# An antibody Fv at the surface of a CoA-binding domain

## The starting interface

The starting design was a 231-residue antibody Fv, set against helices, strands and connecting loops of a bacterial CoA-binding domain-containing protein.

Target sequence: MAKKEFALSGASADPSKYGNIILKKMSRNGYNVFPVNSVETAIDGITCFANIDSLPEEIKFINFVTAPKRSIRLLGACVRKGIEIAWFQPGAYDCAVIGEYESAGIRTIYGPCIMVAAQTCS

Starting design: VH: QVQLVQSGAEVKKPGASVKVSCKASGYTFTKYRINWMRQAPGQGLEWMGWILPRVDATKYADKFQGRVTFTLDTSISTAYMELSRLRSDDTAVYYCARLDGRTQSLDYWGQGTLVTVSS VL: DVVMTQSPLSLPVTLGQPASISCRSSQSLDNLFLGNNLHWYLQKPGQSPQLLIYKVSNRFSGVPDRFSGSGSGTDFTLKISRVEAEDVGVYYCMQAMGYTGTFGQGTKLEIK

Co-folded model of the target and the binder:
């Protein structure tokens, strides 16, 4: 993978939420994070995207910190945008969500936190 | 027992349209992309695009953009490919195939539908 | 678009002898998370294409072990260790990266 970039669905301005913690820690470790948040225009100086459809075309990797009900509803937007890999944080998936994404042709990663797998947090 | 059954052969005049059906059975139709390919006589396979029923998403190969439309009738597990403004070089066997989302491969194919375009 | 180039385009083989088909892509197909979505199909005379090898080296259900695939980056190979009469047909490689698909030109395998 030539680029360190991903979209973050469930990005949050609330410093106590995973959507904020992931954004900050991954950005500090040189990742270009594209936060998706329908309310905020920026979080910690990083420009937000209102929805998945508005993400740049080159973004193929999305990290979900949204509840399974929300994550499944975003499948259509992911397919339309051309998302190839969906990484679900703990609590963001169930078997149904994984099955739907895999069947649609999106590779899923689940279980490990992206911060741990990228060796950017502890 | 995954099976894709296509409609019968068609003969069309230049300028007409053709609509080929692909009826699926043996799996959950709405969850898998249906891809369309064609093969002119004596030629290789050509990818035309896909439709994903679950979210009503389509992708068309650039060559066919503007002339091809993929549609569905999910109540009968059927995908359709319509090609308009037919030319003689559209004479081909048209195939549908299911995409296995995990492998990204076309694991089950329809039997093919010959479309002949001639005056 | 990614261009897939096969060689040879025509492959006469003596029964029982090995055969090898090359497929080259115009861009690397390597992907750390997705792997290589490079597949091989066989179209026997008068039939629809059938999946033979998926993701470079994985045999589809029912495919004999005399078929094997290998490669990475831009260079991929399908091998048949001992050609049998039923192996006659046209072999296609296909890439399926980035929501698009591209077939090679095909390699016609014949018994000489």
């Amino acid at each position: 993978m030539a680029k360190k970039e991903f979209a973050l669905s469930g990005a949050s301005a609330d410093p106590s939420k995973y959507g904020n913690i992931i954004l900050k820690k991954m950005s500090r470790n040189g990742y270009n994070v594209f936060p998706v948040n329908s309310v905020e225009t920026a979080i910690d100086g990083i420009t937000c995207f209102a929805n998945i459809d508005s993400l740049p075309e080159e973004i193929k990797f999305i990290n979900f910190v949204t509840a399974p009900k929300r994550s499944i509803r975003l499948l259509g937007a992911c397919v339309r945008k051309g998302i190839e890999i969906a990484w679900f944080q703990p609590g963001a998936y169930d078997c149904a969500v994984i099955g739907e994404y895999e069947s649609a042709g999106i590779r899923t990663i689940y279980g490990p936190c992206i911060m741990v797998a990228a060796q950017t947090c502890s | 027992q995954v099976q894709l059954v296509q409609s019968g052969a068609e003969v069309k005049k230049p300028g007409a349209s053709v609509k080929v059906s692909c009826k699926a059975s043996g799996y959950t139709f709405t969850k898998y992309r249906i891809n369309w390919m064609r093969q002119a006589p004596g030629q290789g396979l050509e990818w035309m695009g896909w439709i994903l029923p679950r979210v009503d998403a389509t992708k068309y190969a650039d060559k066919f953009q503007g002339r091809v439309t993929f549609t569905l009738d999910t109540s009968i597990s059927t995908a359709y490919m319509e090609l308009s403004r037919l030319r003689s070089d559209d004479t081909a066997v048209y195939y549908c195939a299911r995409l296995d989302g995990r492998t990204q491969s076309l694991d089950y194919w329809g039997q093919g539908t010959l479309v002949t375009v001639s005056s | 678009d990614v261009v897939m180039t096969q060689s040879p385009l025509s492959l006469p083989v003596t029964l029982g002898q090995p055969a090898s088909i090359s497929c080259r892509s115009s861009q690397s197909l390597d992907n750390l998370f997705l792997g290589n979505n490079l597949h091989w199909y066989l179209q026997k005379p008068g039939q629809s294409p059938q999946l033979l090898i998926y993701k470079v080296s994985n045999r589809f259900s029912g495919v004999p072990d005399r078929f094997s695939g290998s490669g990475s980056g831009t260079d991929f190979t399908l091998k048949i260790s001992r050609v049998e009469a039923e192996d006659v047909g046209v072999y296609y490689c296909m890439q399926a990266m980035g929501y698009t698909g591209t077939f090679g030109q095909g390699t016609k395998l014949e018994i000489k």

All structures were predicted, and every reported effect rested on a computed assessment of the interface rather than a measurement. Binder residues carry H: or L: for the heavy or light chain, each numbered sequentially; unprefixed residues belong to the target.

From CDR-H2, H:Trp50, H:Leu52 and H:Val55 covered a nonpolar helical patch comprising Leu75, Gly76, Val79 and Ala104. H:Lys31 and H:Arg54 formed salt bridges with Glu100, while H:Gln104 hydrogen-bonded to the Gly105 backbone. L:Phe33 rested on Phe61, Ile85, Trp87 and Ile109 and made a backbone hydrogen bond to Arg107. L:Leu34 and L:Tyr99 lay against the loop around Glu84.

## The heavy-chain loops and the target helices

Under the swap of H:glycine 101 to arginine, the predicted interface became weaker. This CDR-H3 glycine had grazed Glu102, Ser103 and Gly105, and the variant could not be placed with confidence. There may have been too little room for a long side chain. The starting design remained the baseline, the best design so far, on which each step was built.

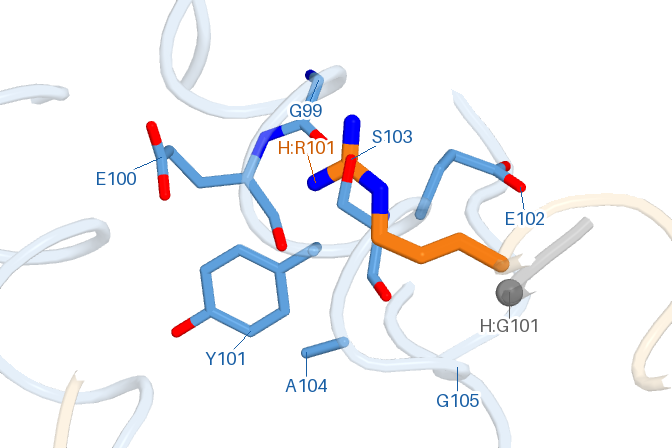
H:glycine 101 to arginine is overlaid on the earlier pose near Glu102, Ser103 and Gly105, with the old residue gray, the new orange and the target blue. The close-ups each come from a single predicted structure, whose polar contacts are dashed; the text goes by what most predictions agree on, which may be fewer bonds.

Once H:arginine 54 to proline and L:glycine 98 to valine were made, the binder was expected to grip more loosely than the baseline. No reliable pose emerged. Proline could not replace the salt bridge to Glu100, and valine may have crowded Glu84, although the two effects were not separated.

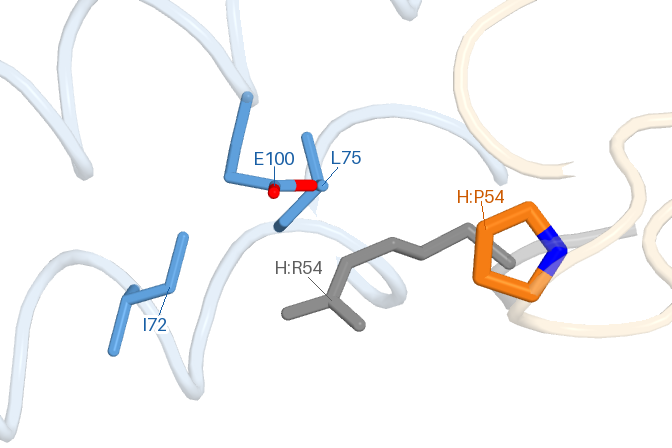
H:arginine 54 to proline is overlaid on the earlier pose near Leu75 and Glu100.

When H:leucine 52 to tryptophan, H:arginine 102 to tyrosine and H:glutamine 104 to leucine were introduced, the modelled complex was weaker. Its geometry was uncertain. Tryptophan perhaps overfilled the leucine's place against Val79 and Ala104, but the step also removed a charge near Glu102 and the amide that had bonded to Gly105.

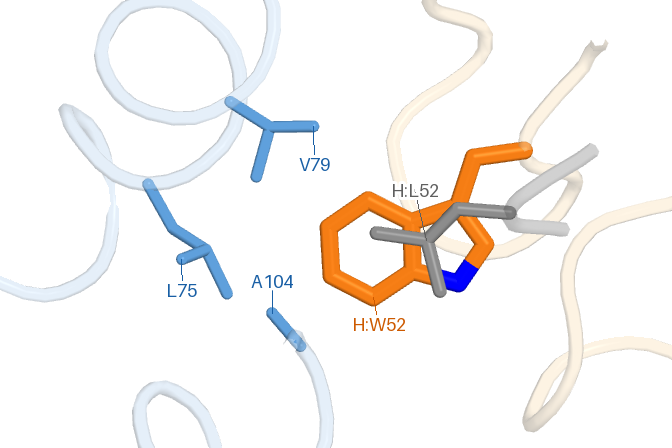
H:leucine 52 to tryptophan appears with Leu75, Val79 and Ala104.

With H:arginine 102 to histidine alone, predicted binding went down. The arginine had only brushed Glu102, and the variant had no dependable pose, so contacts explained little. A shorter, mostly neutral side chain may have lost some longer-range attraction.

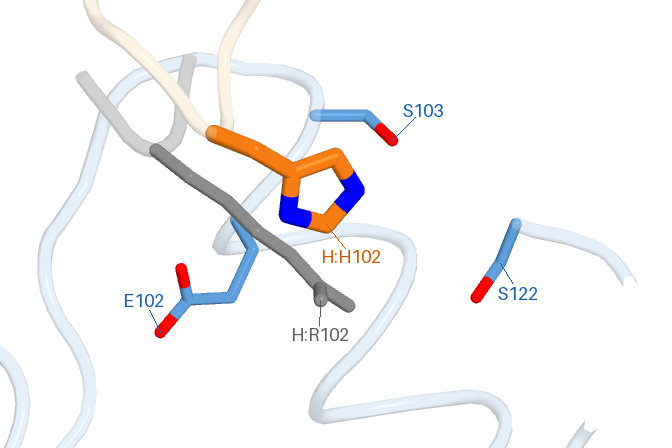
H:arginine 102 to histidine appears with Glu102, Ser103 and Ser122.

For H:lysine 31 to valine, H:tyrosine 32 to tryptophan and H:valine 55 to isoleucine, the computed verdict was an impaired binder. These swaps removed a salt-bridge partner of Glu100 and added bulk beside Ser103 and the nonpolar patch. Without a trustworthy pose or single swaps, none could be singled out.

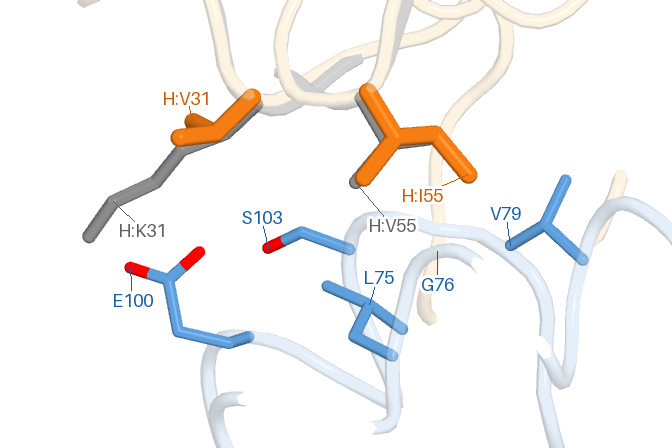
H:valine 55 to isoleucine and H:lysine 31 to valine are overlaid on the earlier pose near Leu75, Val79 and Glu100.

## CDR-L1 and CDR-H2

In the variant combining H:tyrosine 32 to phenylalanine, H:leucine 52 to lysine and L:leucine 34 to asparagine, predicted recognition was poorer. Its placement was unresolved. Lysine would have brought charge to nonpolar Val79 and Ala104, and asparagine probably offered less packing than leucine against Glu84, Ile85 and Arg107.

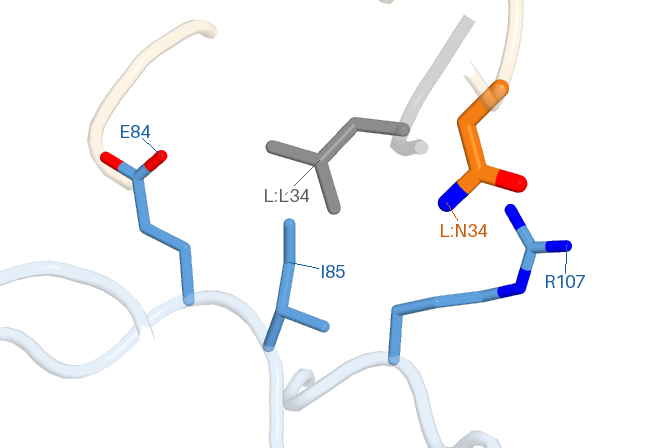
L:leucine 34 to asparagine is overlaid on the earlier pose near Glu84, Ile85 and Arg107.

Under L:leucine 34 to arginine, the modelled interface became stronger. The arginine no longer rested on Arg107, but still lay against Glu84 and Ile85 and added hydrogen bonds to the Glu84 and Gly105 backbones. Its aliphatic stem apparently stood in for leucine while its tip reached exposed carbonyls. Elsewhere, H:Arg102 gained a salt bridge to Glu102, and the Gly105 backbone gained a bond from L:Tyr99 while losing that from H:Gln104. This variant became the baseline.

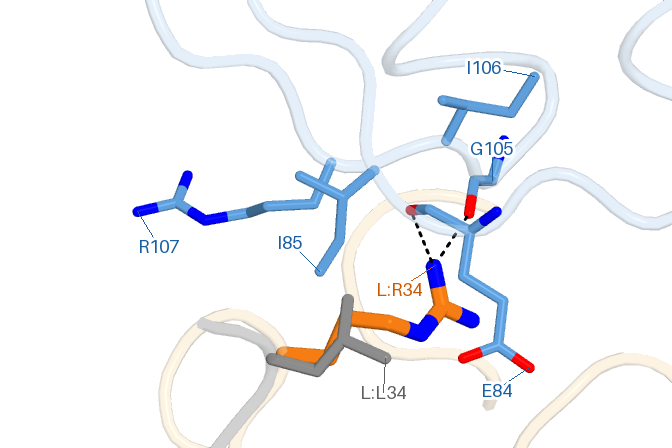
L:leucine 34 to arginine appears with Glu84, Ile85 and Gly105.

Once L:phenylalanine 33 to asparagine was made, the predicted grip was far looser than the baseline's. The ring had covered Met1, Phe61, Ile85 and Ile109, and no convincing pose survived its removal. A small polar amide was presumably a poor match for so hydrophobic a surface.

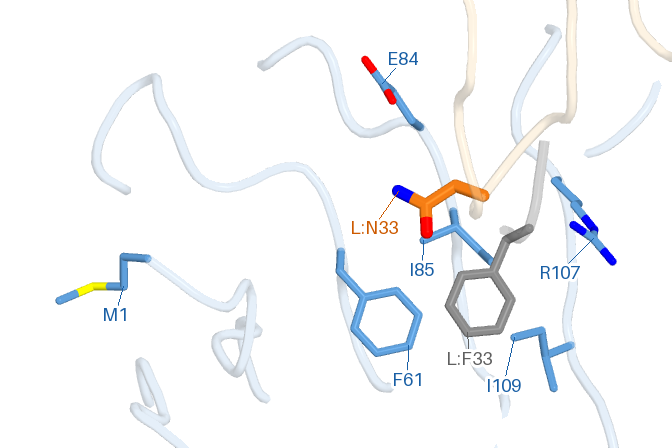
L:phenylalanine 33 to asparagine appears with Met1, Phe61, Ile85 and Ile109.

When H:arginine 54 to alanine was introduced, the computed complex was far weaker. Alanine made no lasting target contact, forfeiting both the packing and the salt bridge at Glu100. A new contact between H:Ala57 and Val79 did not compensate, suggesting that the charge pair mattered.

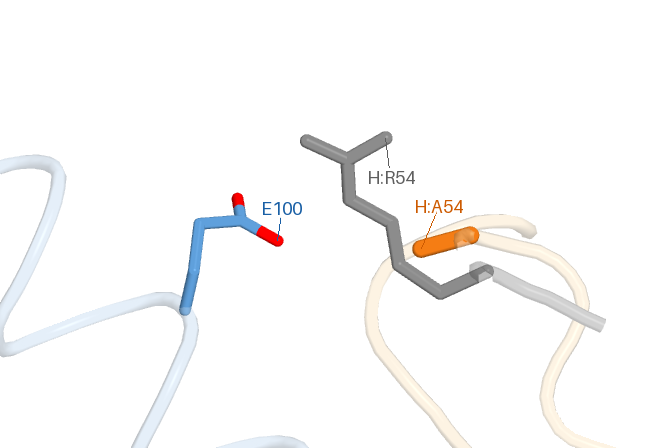
H:arginine 54 to alanine appears with Glu100.

With H:leucine 52 to isoleucine and L:arginine 34 to tyrosine, predicted binding went down sharply. The variant could not be positioned reliably. Tyrosine was unlikely to reproduce arginine's backbone hydrogen bonds, though isoleucine's different branching might also have disturbed the fit against Val79 and Ala104.

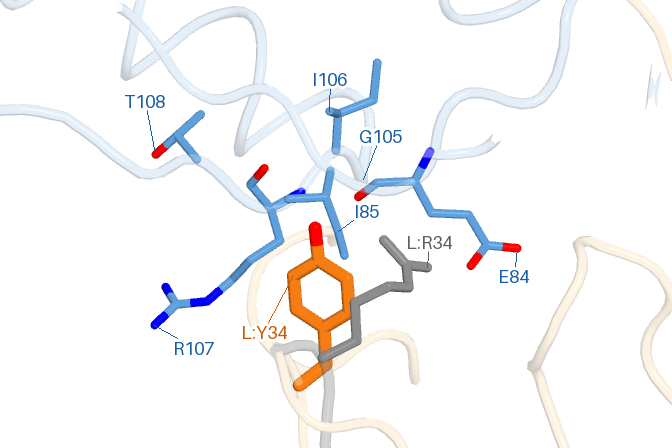
L:arginine 34 to tyrosine is overlaid on the earlier pose near Glu84, Ile85 and Gly105.

## Around Gly105 and the target glutamates

For H:glutamine 104 to leucine with L:glycine 98 to serine, the computed verdict was an improved binder. Leucine settled against Gly105, which glutamine had by then only skimmed, and serine turned a glancing contact with Glu84 into a hydrogen bond. L:Arg34 exchanged its bond to the Glu84 backbone for a salt bridge with the side chain. Either swap could have driven the gain, and both entered the baseline.

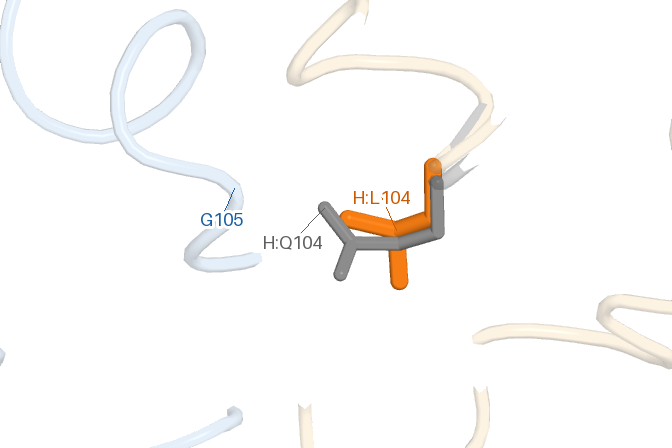
H:glutamine 104 to leucine appears with Gly105.

In the variant carrying H:glycine 101 to lysine and H:arginine 102 to methionine, predicted recognition was far poorer. No credible pose was found. Methionine could not maintain the salt bridge to Glu102, and lysine may have met the crowding suspected earlier for arginine at H:101.

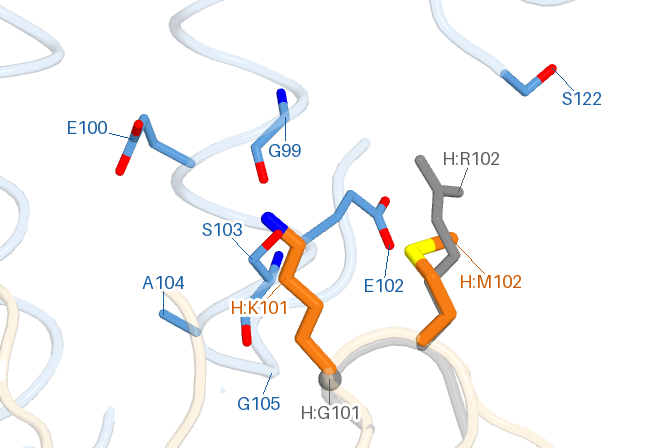
H:glycine 101 to lysine and H:arginine 102 to methionine are overlaid on the earlier pose near Glu102, Ser103 and Gly105.

Under H:glycine 101 to histidine, L:phenylalanine 33 to lysine and L:arginine 34 to lysine, the modelled interface became far weaker. The pose was again uncertain. Plausible causes included bulk in place of glycine, charge on the hydrophobic strands, and loss of the guanidinium group that had linked Glu84 to Gly105.

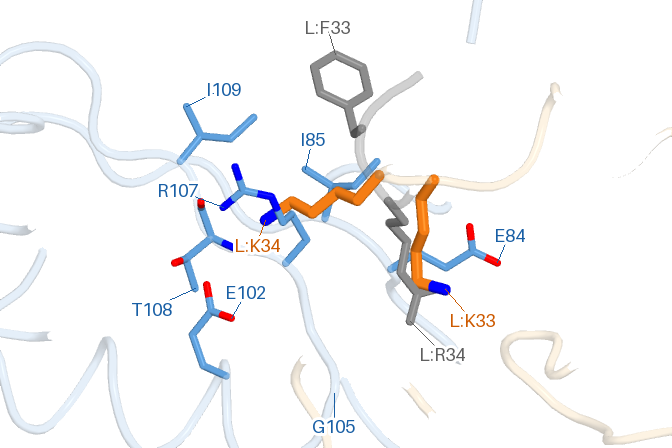
L:phenylalanine 33 to lysine and L:arginine 34 to lysine are overlaid on the earlier pose near Glu84, Ile85, Gly105 and Ile109.

Once H:arginine 54 to lysine, H:aspartate 100 to glutamate and L:asparagine 37 to leucine were made, the binder was expected to grip more tightly than the baseline. Lysine kept the salt bridge to the target's Glu100 and restored packing that arginine had lost by this stage. The other two positions had no persistent target contact before or after, so any contribution from them was presumably indirect. All three swaps were carried forward, their separate effects unknown.

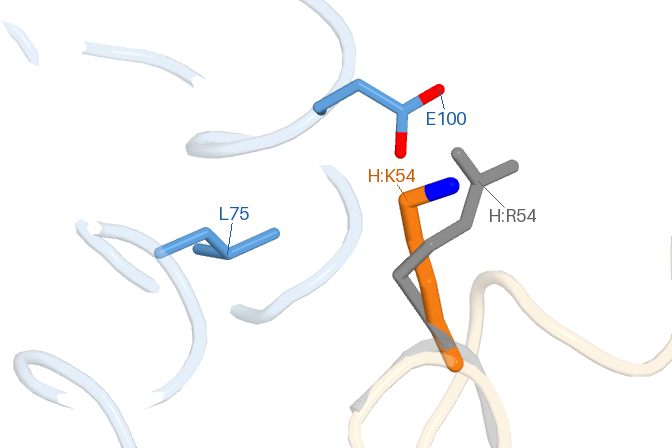
H:arginine 54 to lysine appears with Leu75 and Glu100.

When H:valine 55 to isoleucine, L:serine 98 to histidine and L:tyrosine 99 to alanine were introduced, the predicted complex was far weaker. Histidine preserved the hydrogen bond to Glu84, while isoleucine kept Gly76 and Val79 but lost Leu75. Alanine gave up the tyrosine's packing on Gly82, Ile83, Glu84 and Gly105 and its bonds to the Ile83 and Gly105 backbones. That loss was the likeliest cause, though it was not tested alone.

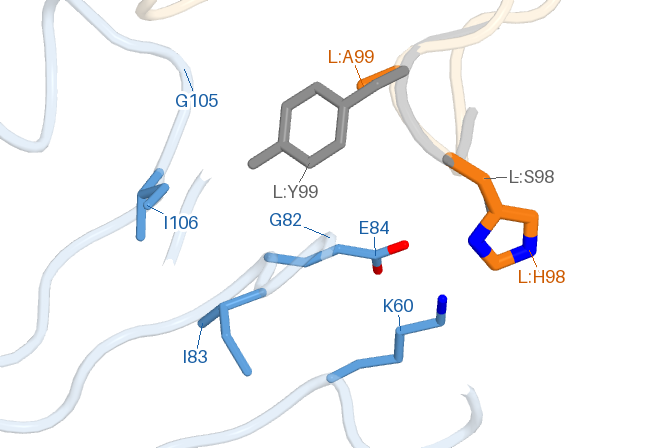
L:tyrosine 99 to alanine and L:serine 98 to histidine appear with Gly82, Ile83, Glu84 and Gly105.

## The interface as a whole

The best design carried H:Lys54, H:Glu100, H:Leu104, L:Arg34, L:Leu37 and L:Ser98. It was predicted to bind far better than the start, with moderate confidence in the modelled interface.

Final design: VH: QVQLVQSGAEVKKPGASVKVSCKASGYTFTKYRINWMRQAPGQGLEWMGWILPKVDATKYADKFQGRVTFTLDTSISTAYMELSRLRSDDTAVYYCARLEGRTLSLDYWGQGTLVTVSS VL: DVVMTQSPLSLPVTLGQPASISCRSSQSLDNLFRGNLLHWYLQKPGQSPQLLIYKVSNRFSGVPDRFSGSGSGTDFTLKISRVEAEDVGVYYCMQAMSYTGTFGQGTKLEIK

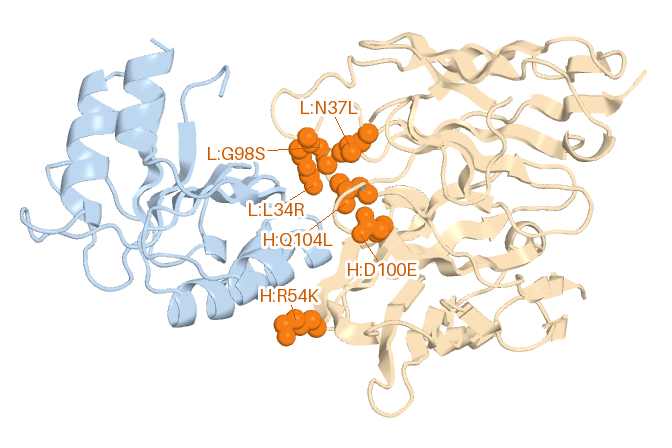
The final complex is shown with the target pale blue, the binder pale orange and the changed side chains as orange spheres.

The predictions favored nonpolar cover on two patches: phenylalanine at L:33 over Phe61, Ile85 and Ile109, and H:Trp50, H:Leu52 and H:Val55 around Val79. At the Glu84 and Gly105 loops, they favored side chains that both packed and donated hydrogen bonds, namely arginine at L:34 and tyrosine at L:99, supported by the pairing of L:Ser98 and H:Leu104. The target's Glu100 was best met by long, positive side chains at H:54 and probably H:31. Arginine was also preferred at H:102, although its salt bridge was not among the final contacts.

The clearest changes to avoid, each predicted to weaken binding alone, were asparagine at L:33, alanine at H:54 and histidine at H:102, along with a large residue such as arginine replacing H:Gly101. Combined swaps argued more tentatively against altering H:Leu52 or H:Val55, replacing L:Arg34, or removing the ring of L:Tyr99.